User: The target is the molybdopterin synthase sulfur carrier subunit from Bacteroidota.
Target sequence: MDVILFGISREIVGMKKLTISTAENIQTVGALKQWMKQKYPQIEKLNSLAVAVDSEYADDDQTLVDENEVAIIPPVSGG
Starting antibody, heavy-chain domain (HC) then light-chain domain (LC), each numbered sequentially: VH: EVKLVESGGGLVQPGGSLRLSCATSGFTKSFAIEAWVRQPPGKALEWLAFILVVGERSTTDYSASVKGRFTISRDNSQSILYLQMNTLRAEDSATYYCARAEGFSTEEFYWGQGTLVTVSA VL: QVLMTQTPLSLPVSLGDQASISCRSSQSLLDDDGDNDVEWYLQKPGQSPKLLIYKNSQRASGVPDRFSGSGSGTDFTLKISRVEAEDLGVYYCFQDTVTGYTFGGGTKLEIK

Structure prediction before any mutation:
């Protein structure tokens, strides 16, 4: 699963695009957020971590499939 | 068909300010990934700033050359991108282009035709 | 900050010639997928830049196959197999990495 990164999340992760193995079994937006926080603890410095799926913000319980275009949207600029 | 049109360029004295606008149309995605790039006469292209807008949330980034003096912003309801340029200097004289990507991958940007800014006494 | 150094600055050619333009980055542009994050743009006189090549070797929509990109890591080449009059202008390499966005200094392709 590919996750596109922007702003401070890009600097924290050190990549423009994060490729996550299917072996990680990430099936929801909430699971992705938790995996990100565990792998990259500095992500928790962000007051909120938002995920866009197919150009729209997604709730934590939204299911992820391989065809989705997934992006991490950092907090509003200026922070 | 996609279209980007810059406006607001002109002659300004050093220390002055200008606000550039970029009207965008024909894009099908509900989010926006947009940038400003400039080109001084006879010189290379220089990336200045980008903005990512998804819903009501935005993220910006700036080159070191303009950070603190220039502000990128967007009116999402009108699809107008702005560049507020303060404390202008002679080296800011350039043609300013706006550009917009179609997807999060940002593999292709569509460009406007540019607006000329001249900073001279 | 990644520096992008293009050579030559000016490339005089005859129509029908092969042309090669070099771009060197100050650090590797290889991403985690094994792709090189290099783009090539052409700016024709009086026009805005247009994308030719992305991810080092992928042609943008409508770009003729006489344009090709190659290289890896820090050394990249744009090649034009048979230069046509419409190919004249200034070519820029461009990088988009975690450290920012940088254009090369440009290479002017012109008639001898």
């Amino acid at each position: 699963m590919d996750v596109i990164l922007f702003g401070i999340s890009r600097e924290i992760v050190g990549m423009k695009k994060l490729t996550i193995s299917t072996a990680e079994n990430i099936q929801t937006v909430g699971a992705l957020k938790q995996w990100m926080k565990q792998k990259y603890p500095q992500i928790e410095k962000l007051n909120s971590l938002a995920v866009a799926v197919d150009s729209e913000y997604a709730d934590d319980d939204q299911t992820l499939v391989d065809e989705n275009e997934v992006a991490i949207i950092p907090p509003v600029s200026g922070g | 068909e996609v279209k980007l049109v810059e406006s607001g360029g002109g002659l300004v004295q050093p220390g002055g300010s200008l606000r550039l606008s970029c009207a965008t149309s024909g894009f099908t995605k509900s989010f926006a990934i947009e940038a400003w790039v400039r080109q001084p006469p006879g010189k290379a292209l220089e990336w200045l700033a980008f903005i990512l807008v998804v819903g009501e949330r935005s993220t910006t980034d700036y080159s070191a050359s303009v950070k603190g003096r220039f502000t990128i912003s967007r009116d999402n309801s009108q699809s107008i991108l702005y560049l507020q340029m303060n404390t202008l200097r002679a080296e800011d004289s350039a043609t300013y282009y706006c550009a917009r990507a179609e997807g999060f991958s940002t593999e292709e940007f569509y460009w406007g035709q540019g607006t000329l800014v001249t900073v001279s006494a | 900050q990644v520096l992008m150094t293009q050579t030559p600055l000016s490339l005089p050619v005859s129509l029908g010639d092969q042309a090669s333009i070099s771009c060197r980055s100050s650090q590797s542009l290889l991403d985690d997928d094994g792709d090189n994050d290099v783009e090539w743009y052409l700016q024709k006189p009086g026009q805005s830049p247009k994308l030719l090549i992305y991810k080092n070797s992928q042609r943008a929509s409508g770009v003729p196959d006489r344009f090709s990109g190659s290289g890896s890591g820090t050394d990249f080449t744009l090649k034009i197999s048979r230069v046509e009059a419409e190919d004249l202008g200034v070519y820029y390499c461009f990088q988009d990495t975690v450290t920012g966005y940088t254009f090369g200094g440009g290479t002017k392709l012109e008639i001898k």
All structures and binding effects discussed here are computed predictions, not laboratory measurements. The first step pairs two substitutions, HC L52M in CDR-H2 and LC D96E in CDR-L3. What do they do?

Reply: In the starting design, the first reference, HC Leu52 packs against the target's Phe6, while LC Asp96 forms salt bridges with the target's Arg10 and Lys16. The pair is predicted to leave binding about the same, so the reference stays. HC Met52 keeps Phe6 and adds Ile73; LC Glu96 keeps the Arg10 bridge but loses the one to Lys16. Both changes conserve side-chain character, which may be why little moves.

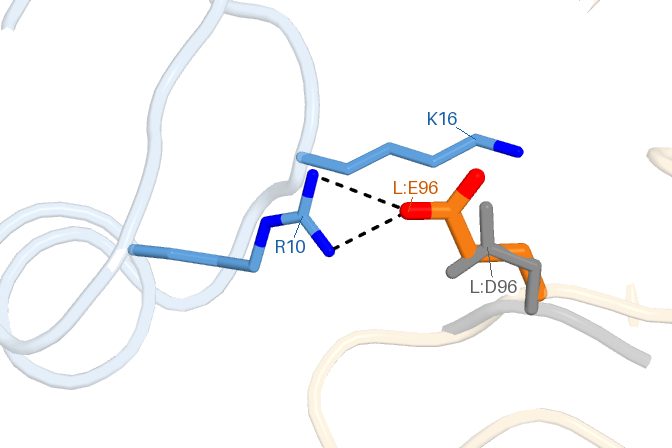
Close-up of LC D96E, with the old side chain gray, the new one orange, and target residues Arg10 and Lys16 blue. Throughout, dashed lines are the polar contacts of just the one model drawn; a bond that most other predictions lack is treated as absent in the text.

User: Next come HC F50E in CDR-H2 and HC F104I in CDR-H3. HC Phe50 packs on the target's Phe6, and HC Phe104 spreads over Ile4, Phe6, Ala52, Ser55, Glu69 and Ala71.

Reply: Together they are predicted to boost binding, and both enter the reference. HC Glu50 now forms a salt bridge with the target's Arg10, a sensible match of opposite charges. HC Ile104 has a smaller footprint on Ile4, Glu69 and Val70. The pose also shifts, so neither substitution can claim the gain.

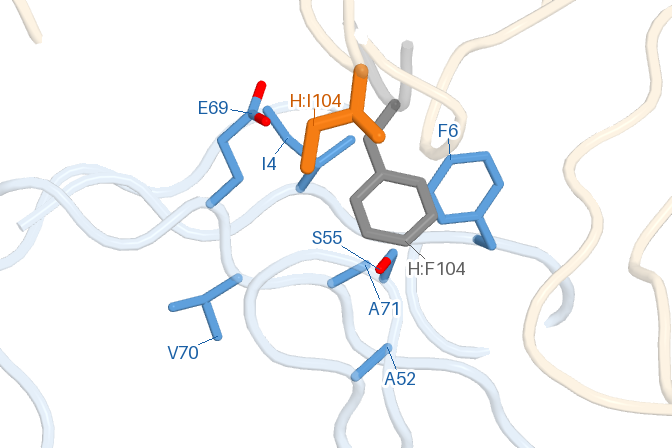
Close-up of HC F104I with target residues Ile4, Phe6, Ala52, Ser55, Glu69, Val70 and Ala71.

User: What if that new acid is neutralized by HC E50Q, alongside LC Y101T in CDR-L3? LC Tyr101 packs on the target's Lys16.

Reply: This step is predicted to diminish binding, and the reference is unchanged. Neither HC Gln50 nor LC Thr101 holds a steady contact with the target. Glutamine has no charge to pair with Arg10, and threonine is much smaller than tyrosine; either loss could contribute, and the two are not separated.

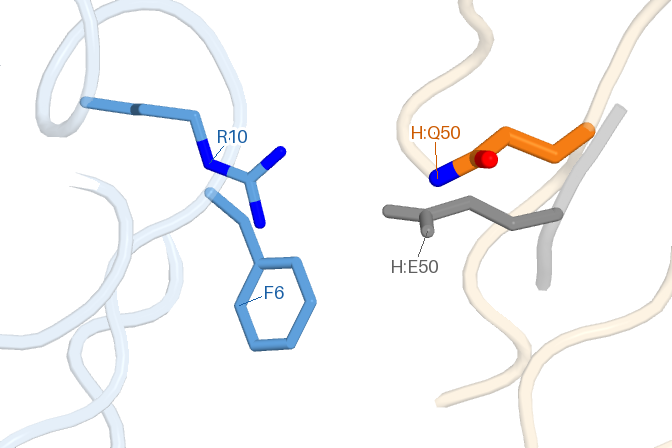
Close-up of HC E50Q with target residues Phe6 and Arg10.

User: Now a single substitution, HC S105Y in CDR-H3. HC Ser105 has no steady contact with the target.

Reply: It is predicted to boost binding, and HC Tyr105 joins the reference. Its side chain hydrogen-bonds to the target backbone at Asp2 and Val70 and packs on Asp2, Ile4 and Glu69. Because it acts alone, the gain belongs to this substitution, probably because a large aromatic side chain with a hydroxyl can pack and hydrogen-bond at once.

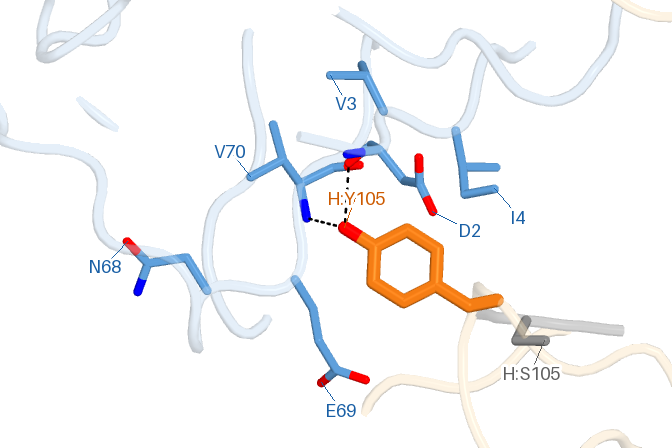
Close-up of HC S105Y with target residues Asp2, Val3, Ile4, Asn68, Glu69 and Val70.

User: Consider three together: HC F31W in CDR-H1, HC V54F in CDR-H2 and LC D31N in CDR-L1. HC Phe31 touches the target's Asp54, Ser55 and Glu69, HC Val54 touches Ala52, Glu56 and Tyr57, and LC Asp31 touches nothing steadily.

Reply: Binding is predicted to stay level, so none is carried forward. That is notable, since all three gain contacts: HC Trp31 reaches Ala52, Val53 and Ala71 as well, HC Phe54 adds Ser55 and Ile73, and LC Asn31 hydrogen-bonds to Thr19. The contacts don't explain why this brings no benefit.

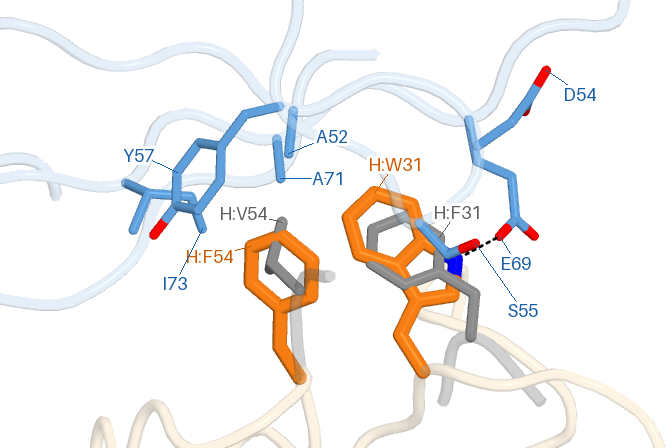
Close-up of HC F31W and HC V54F with target residues Ala52, Asp54, Ser55, Tyr57, Glu69, Ala71 and Ile73.

User: The next step puts phenylalanine back with HC I104F and adds LC D31K. HC Ile104 packs on the target's Ile4, Glu69 and Val70.

Reply: The pair is predicted to diminish binding by a large margin; the reference holds. HC Phe104 regains Ala52, Ser55 and Ala71, and LC Lys31 packs on Met15 and hydrogen-bonds to the backbone of Lys17. The pose shifts too. One possible cost is placing a positive LC Lys31 beside the target's basic Lys17, but the two substitutions are not separated.

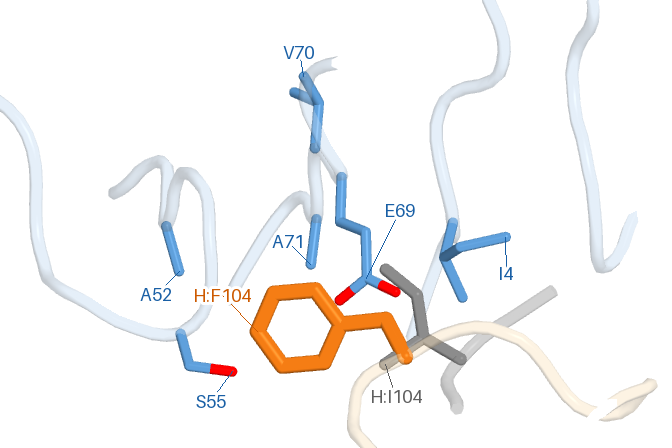
Close-up of HC I104F with target residues Ile4, Ala52, Ser55, Glu69, Val70 and Ala71.

User: What about HC L52T and HC V53T in CDR-H2, with LC Y101R? HC Leu52 packs on the target's Phe6, HC Val53 makes no steady contact, and LC Tyr101 packs on Lys16.

Reply: This trio is predicted to boost binding strongly, and all three substitutions enter the reference. The direct contacts don't explain it: HC Thr52 still meets Phe6, HC Thr53 touches nothing steadily, and LC Arg101 sits near the target's like-charged Arg10. The pose shifts, however, and the backbone of HC Ser30 now hydrogen-bonds to Ser55 and Glu56. Credit stays shared.

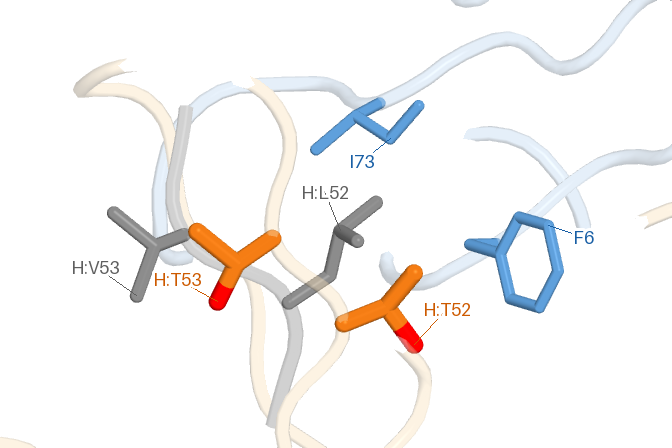
Close-up of HC L52T and HC V53T, the old binder laid onto the new pose, with target residues Phe6 and Ile73.

User: Now LC D33N alone, in CDR-L1. LC Asp33 forms a salt bridge with the target's Lys17 and hydrogen-bonds to Thr19, though it lies close to the acidic Asp2.

Reply: It is predicted to diminish binding, so LC Asp33 stays. LC Asn33 keeps the Thr19 hydrogen bond and still packs on Lys17, but the salt bridge is gone. Losing that charge pairing seems to cost more than easing the repulsion from Asp2 returns.

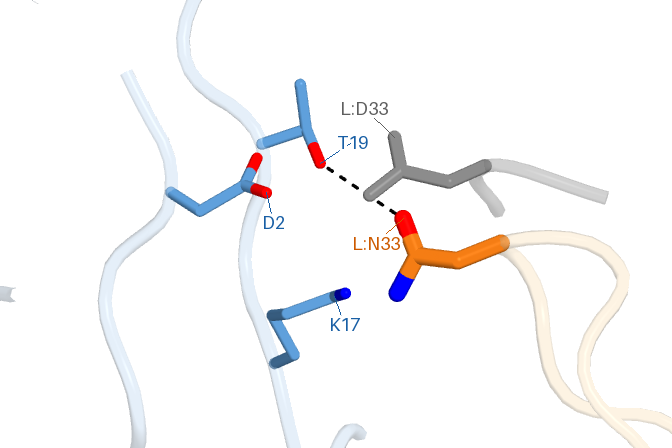
Close-up of LC D33N with target residues Asp2, Lys17 and Thr19.

User: And HC Y105R, also alone? HC Tyr105 now hydrogen-bonds to the backbone of the target's Asp2 and packs on Asp2, Ile4 and Glu69.

Reply: This too is predicted to diminish binding, and the reference keeps its tyrosine. HC Arg105 forms a salt bridge with Glu69 but gives up the contacts with Asp2 and Ile4. One new charge pair apparently does not replace the aromatic packing.

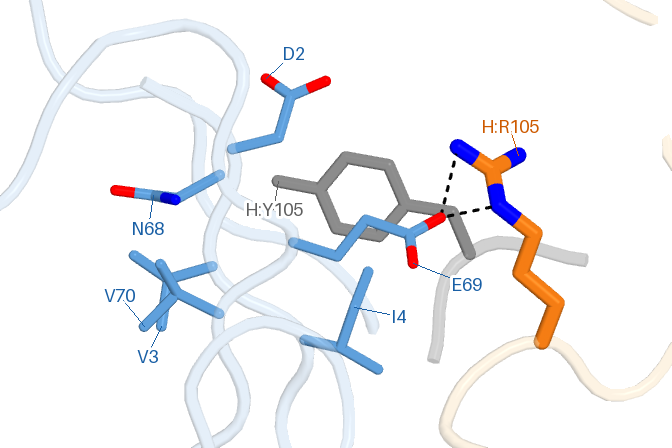
Close-up of HC Y105R with target residues Asp2, Val3, Ile4, Asn68, Glu69 and Val70.

User: Next, HC T52V with LC D35S in CDR-L1. HC Thr52 packs on the target's Phe6, and LC Asp35 forms a salt bridge with Lys17.

Reply: Binding is predicted to be essentially unchanged, and the reference stands. HC Val52 still packs on Phe6, while LC Ser35 is left with only marginal contact with Lys17. The lost bridge may matter little because LC Asp31 and LC Asp33 also pair with that lysine.

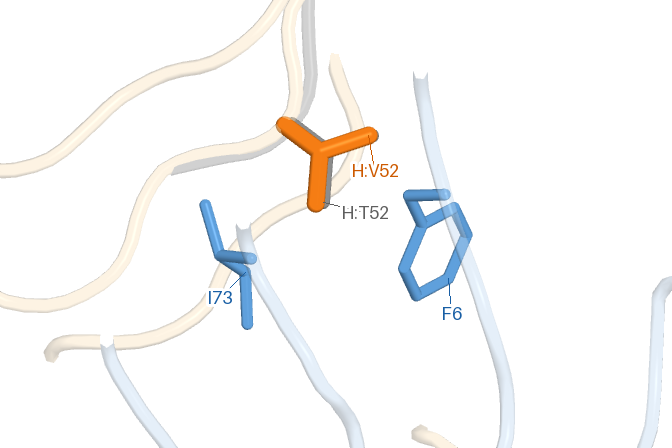
Close-up of HC T52V with target residues Phe6 and Ile73.

User: Three heavy-chain substitutions follow: F31V in CDR-H1, with S58W and T59Y in CDR-H2. HC Phe31 now packs on the target's Phe6, Ala52, Ser55, Ala71 and Ile73; HC Ser58 grazes Ile73 through Val76; HC Thr59 packs on Phe6, Gly7, Ile73 and Pro74.

Reply: The set is predicted to diminish binding severely, and nothing is adopted. HC Val31 loses Phe6, Ala71 and Ile73, HC Trp58 packs only on Val76, and HC Tyr59 no longer touches Pro74. Valine is probably too small to cover the nonpolar patch that phenylalanine fills, though the bulkier neighbors may share the blame.

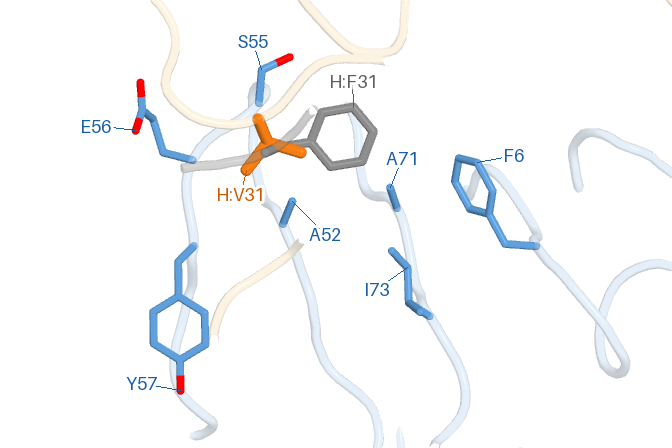
Close-up of HC F31V with target residues Phe6, Ala52, Ser55, Glu56, Tyr57, Ala71 and Ile73.

User: What happens with HC F31S and HC K29Y, both in CDR-H1? HC Lys29 packs on the target's Ser55.

Reply: A large drop results: the pair is predicted to diminish binding far below the reference, which remains. HC Ser31 only brushes Ser55, and HC Tyr29 finds no steady partner. A small polar serine cannot replace phenylalanine's nonpolar surface, a likely factor, although HC K29Y changes at the same time.

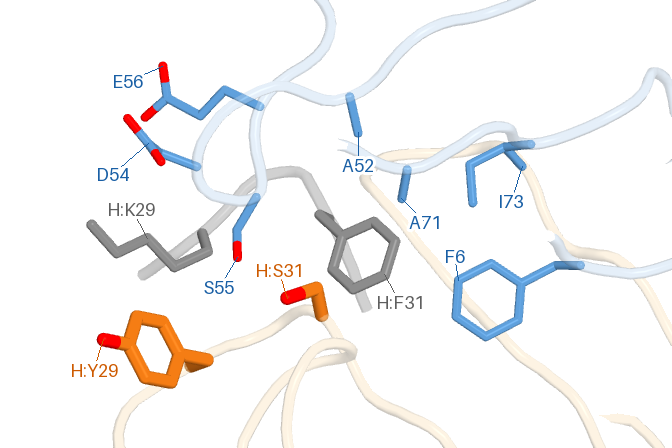
Close-up of HC F31S and HC K29Y with target residues Phe6, Ala52, Asp54, Ser55, Glu56, Ala71 and Ile73.

User: Histidine keeps a ring at that position. Take HC F31H with LC D31M, where LC Asp31 forms a salt bridge with the target's Lys17.

Reply: That combination is also predicted to diminish binding greatly, and it is not kept. HC His31 contacts only Ser55, by packing and a hydrogen bond, while LC Met31 packs on Met15, Lys16 and Lys17 without a charge to offer. The pose shifts. Histidine's greater polarity may suit the nonpolar patch poorly, but the lost acid is a second candidate.

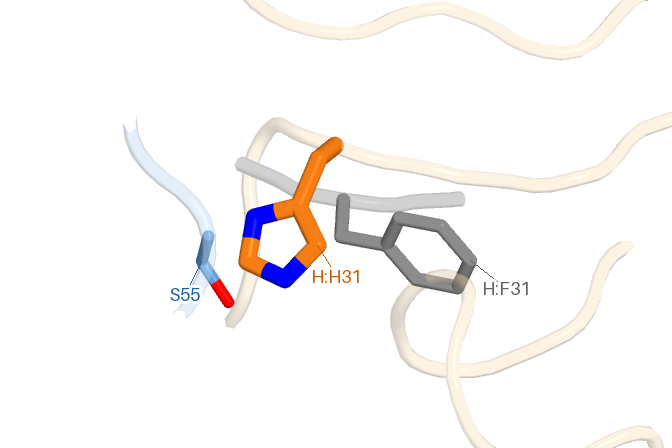
Close-up of HC F31H, the old binder laid onto the new pose, with target residue Ser55.

User: Now HC G103N and HC Y105S in CDR-H3, plus LC D96W. HC Gly103 barely meets the target's Ser55, and LC Asp96 bridges Arg10 and Lys16.

Reply: The trio is predicted to diminish binding, leaving the reference as it was. HC Asn103 adds little, HC Ser105 keeps only Glu69, and LC Trp96 packs on Ile4, Phe6 and Lys16. The tryptophan gains surface but cannot form the acid's salt bridges; that loss and the missing tyrosine are both plausible causes.

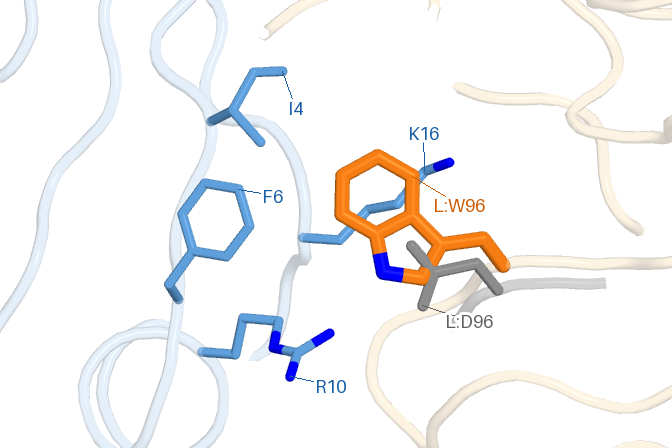
Close-up of LC D96W with target residues Ile4, Phe6, Arg10 and Lys16.

User: And HC T59R by itself, replacing the threonine that packs on the target's Phe6, Gly7, Ile73 and Pro74?

Reply: It is predicted to diminish binding drastically, and HC Thr59 is retained. The model cannot settle on a reliable placement for this variant, so there are no new contacts to interpret. A long, charged arginine probably fits poorly where a small side chain sits against largely nonpolar neighbors.

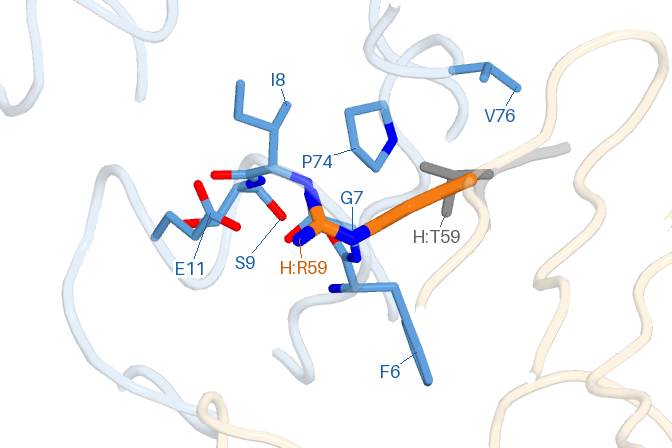
Close-up of HC T59R, laid onto the earlier design's pose, with target residues Phe6, Gly7, Ile8, Ser9, Glu11, Pro74 and Val76.

User: Which design comes out on top, and what does this target want from a binder?

Reply: The best is the reference set by HC L52T, HC V53T and LC Y101R, which also carries HC F50E, HC F104I and HC S105Y. Its binding is predicted to be far stronger than the starting design's.
Final design: VH: EVKLVESGGGLVQPGGSLRLSCATSGFTKSFAIEAWVRQPPGKALEWLAEITTVGERSTTDYSASVKGRFTISRDNSQSILYLQMNTLRAEDSATYYCARAEGIYTEEFYWGQGTLVTVSA VL: QVLMTQTPLSLPVSLGDQASISCRSSQSLLDDDGDNDVEWYLQKPGQSPKLLIYKNSQRASGVPDRFSGSGSGTDFTLKISRVEAEDLGVYYCFQDTVTGRTFGGGTKLEIK

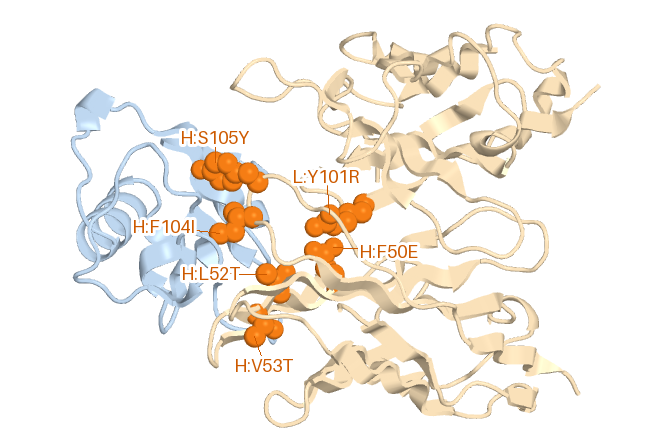
The whole final complex, target pale blue and binder pale orange, with the side chains that differ from the start shown as orange spheres.

The predictions favor a large nonpolar aromatic at HC position 31, over the target's Phe6, Ala52, Ala71 and Ile73. Tryptophan holds level there, while valine, serine and histidine all accompany large losses, though always with other substitutions. The clearest case is HC Tyr105: gaining it helps, and arginine alone in its place hurts. HC Ile104 is favored over phenylalanine in two mixed steps.

The target's basic Arg10, Lys16 and Lys17 call for acids on the light chain. LC Asp33 has direct support; LC Asp96 tolerates glutamate, with tryptophan less favored in a mixed step. LC Asp35 looks more expendable.

HC position 59 should stay small: arginine is strongly disfavored, and tyrosine appears in a failing trio. HC position 52 accepts threonine or valine against Phe6. HC Glu50 is less certain, because its Arg10 bridge is absent from the final pose, and LC Arg101 arrives with the largest gain without contacts that explain it.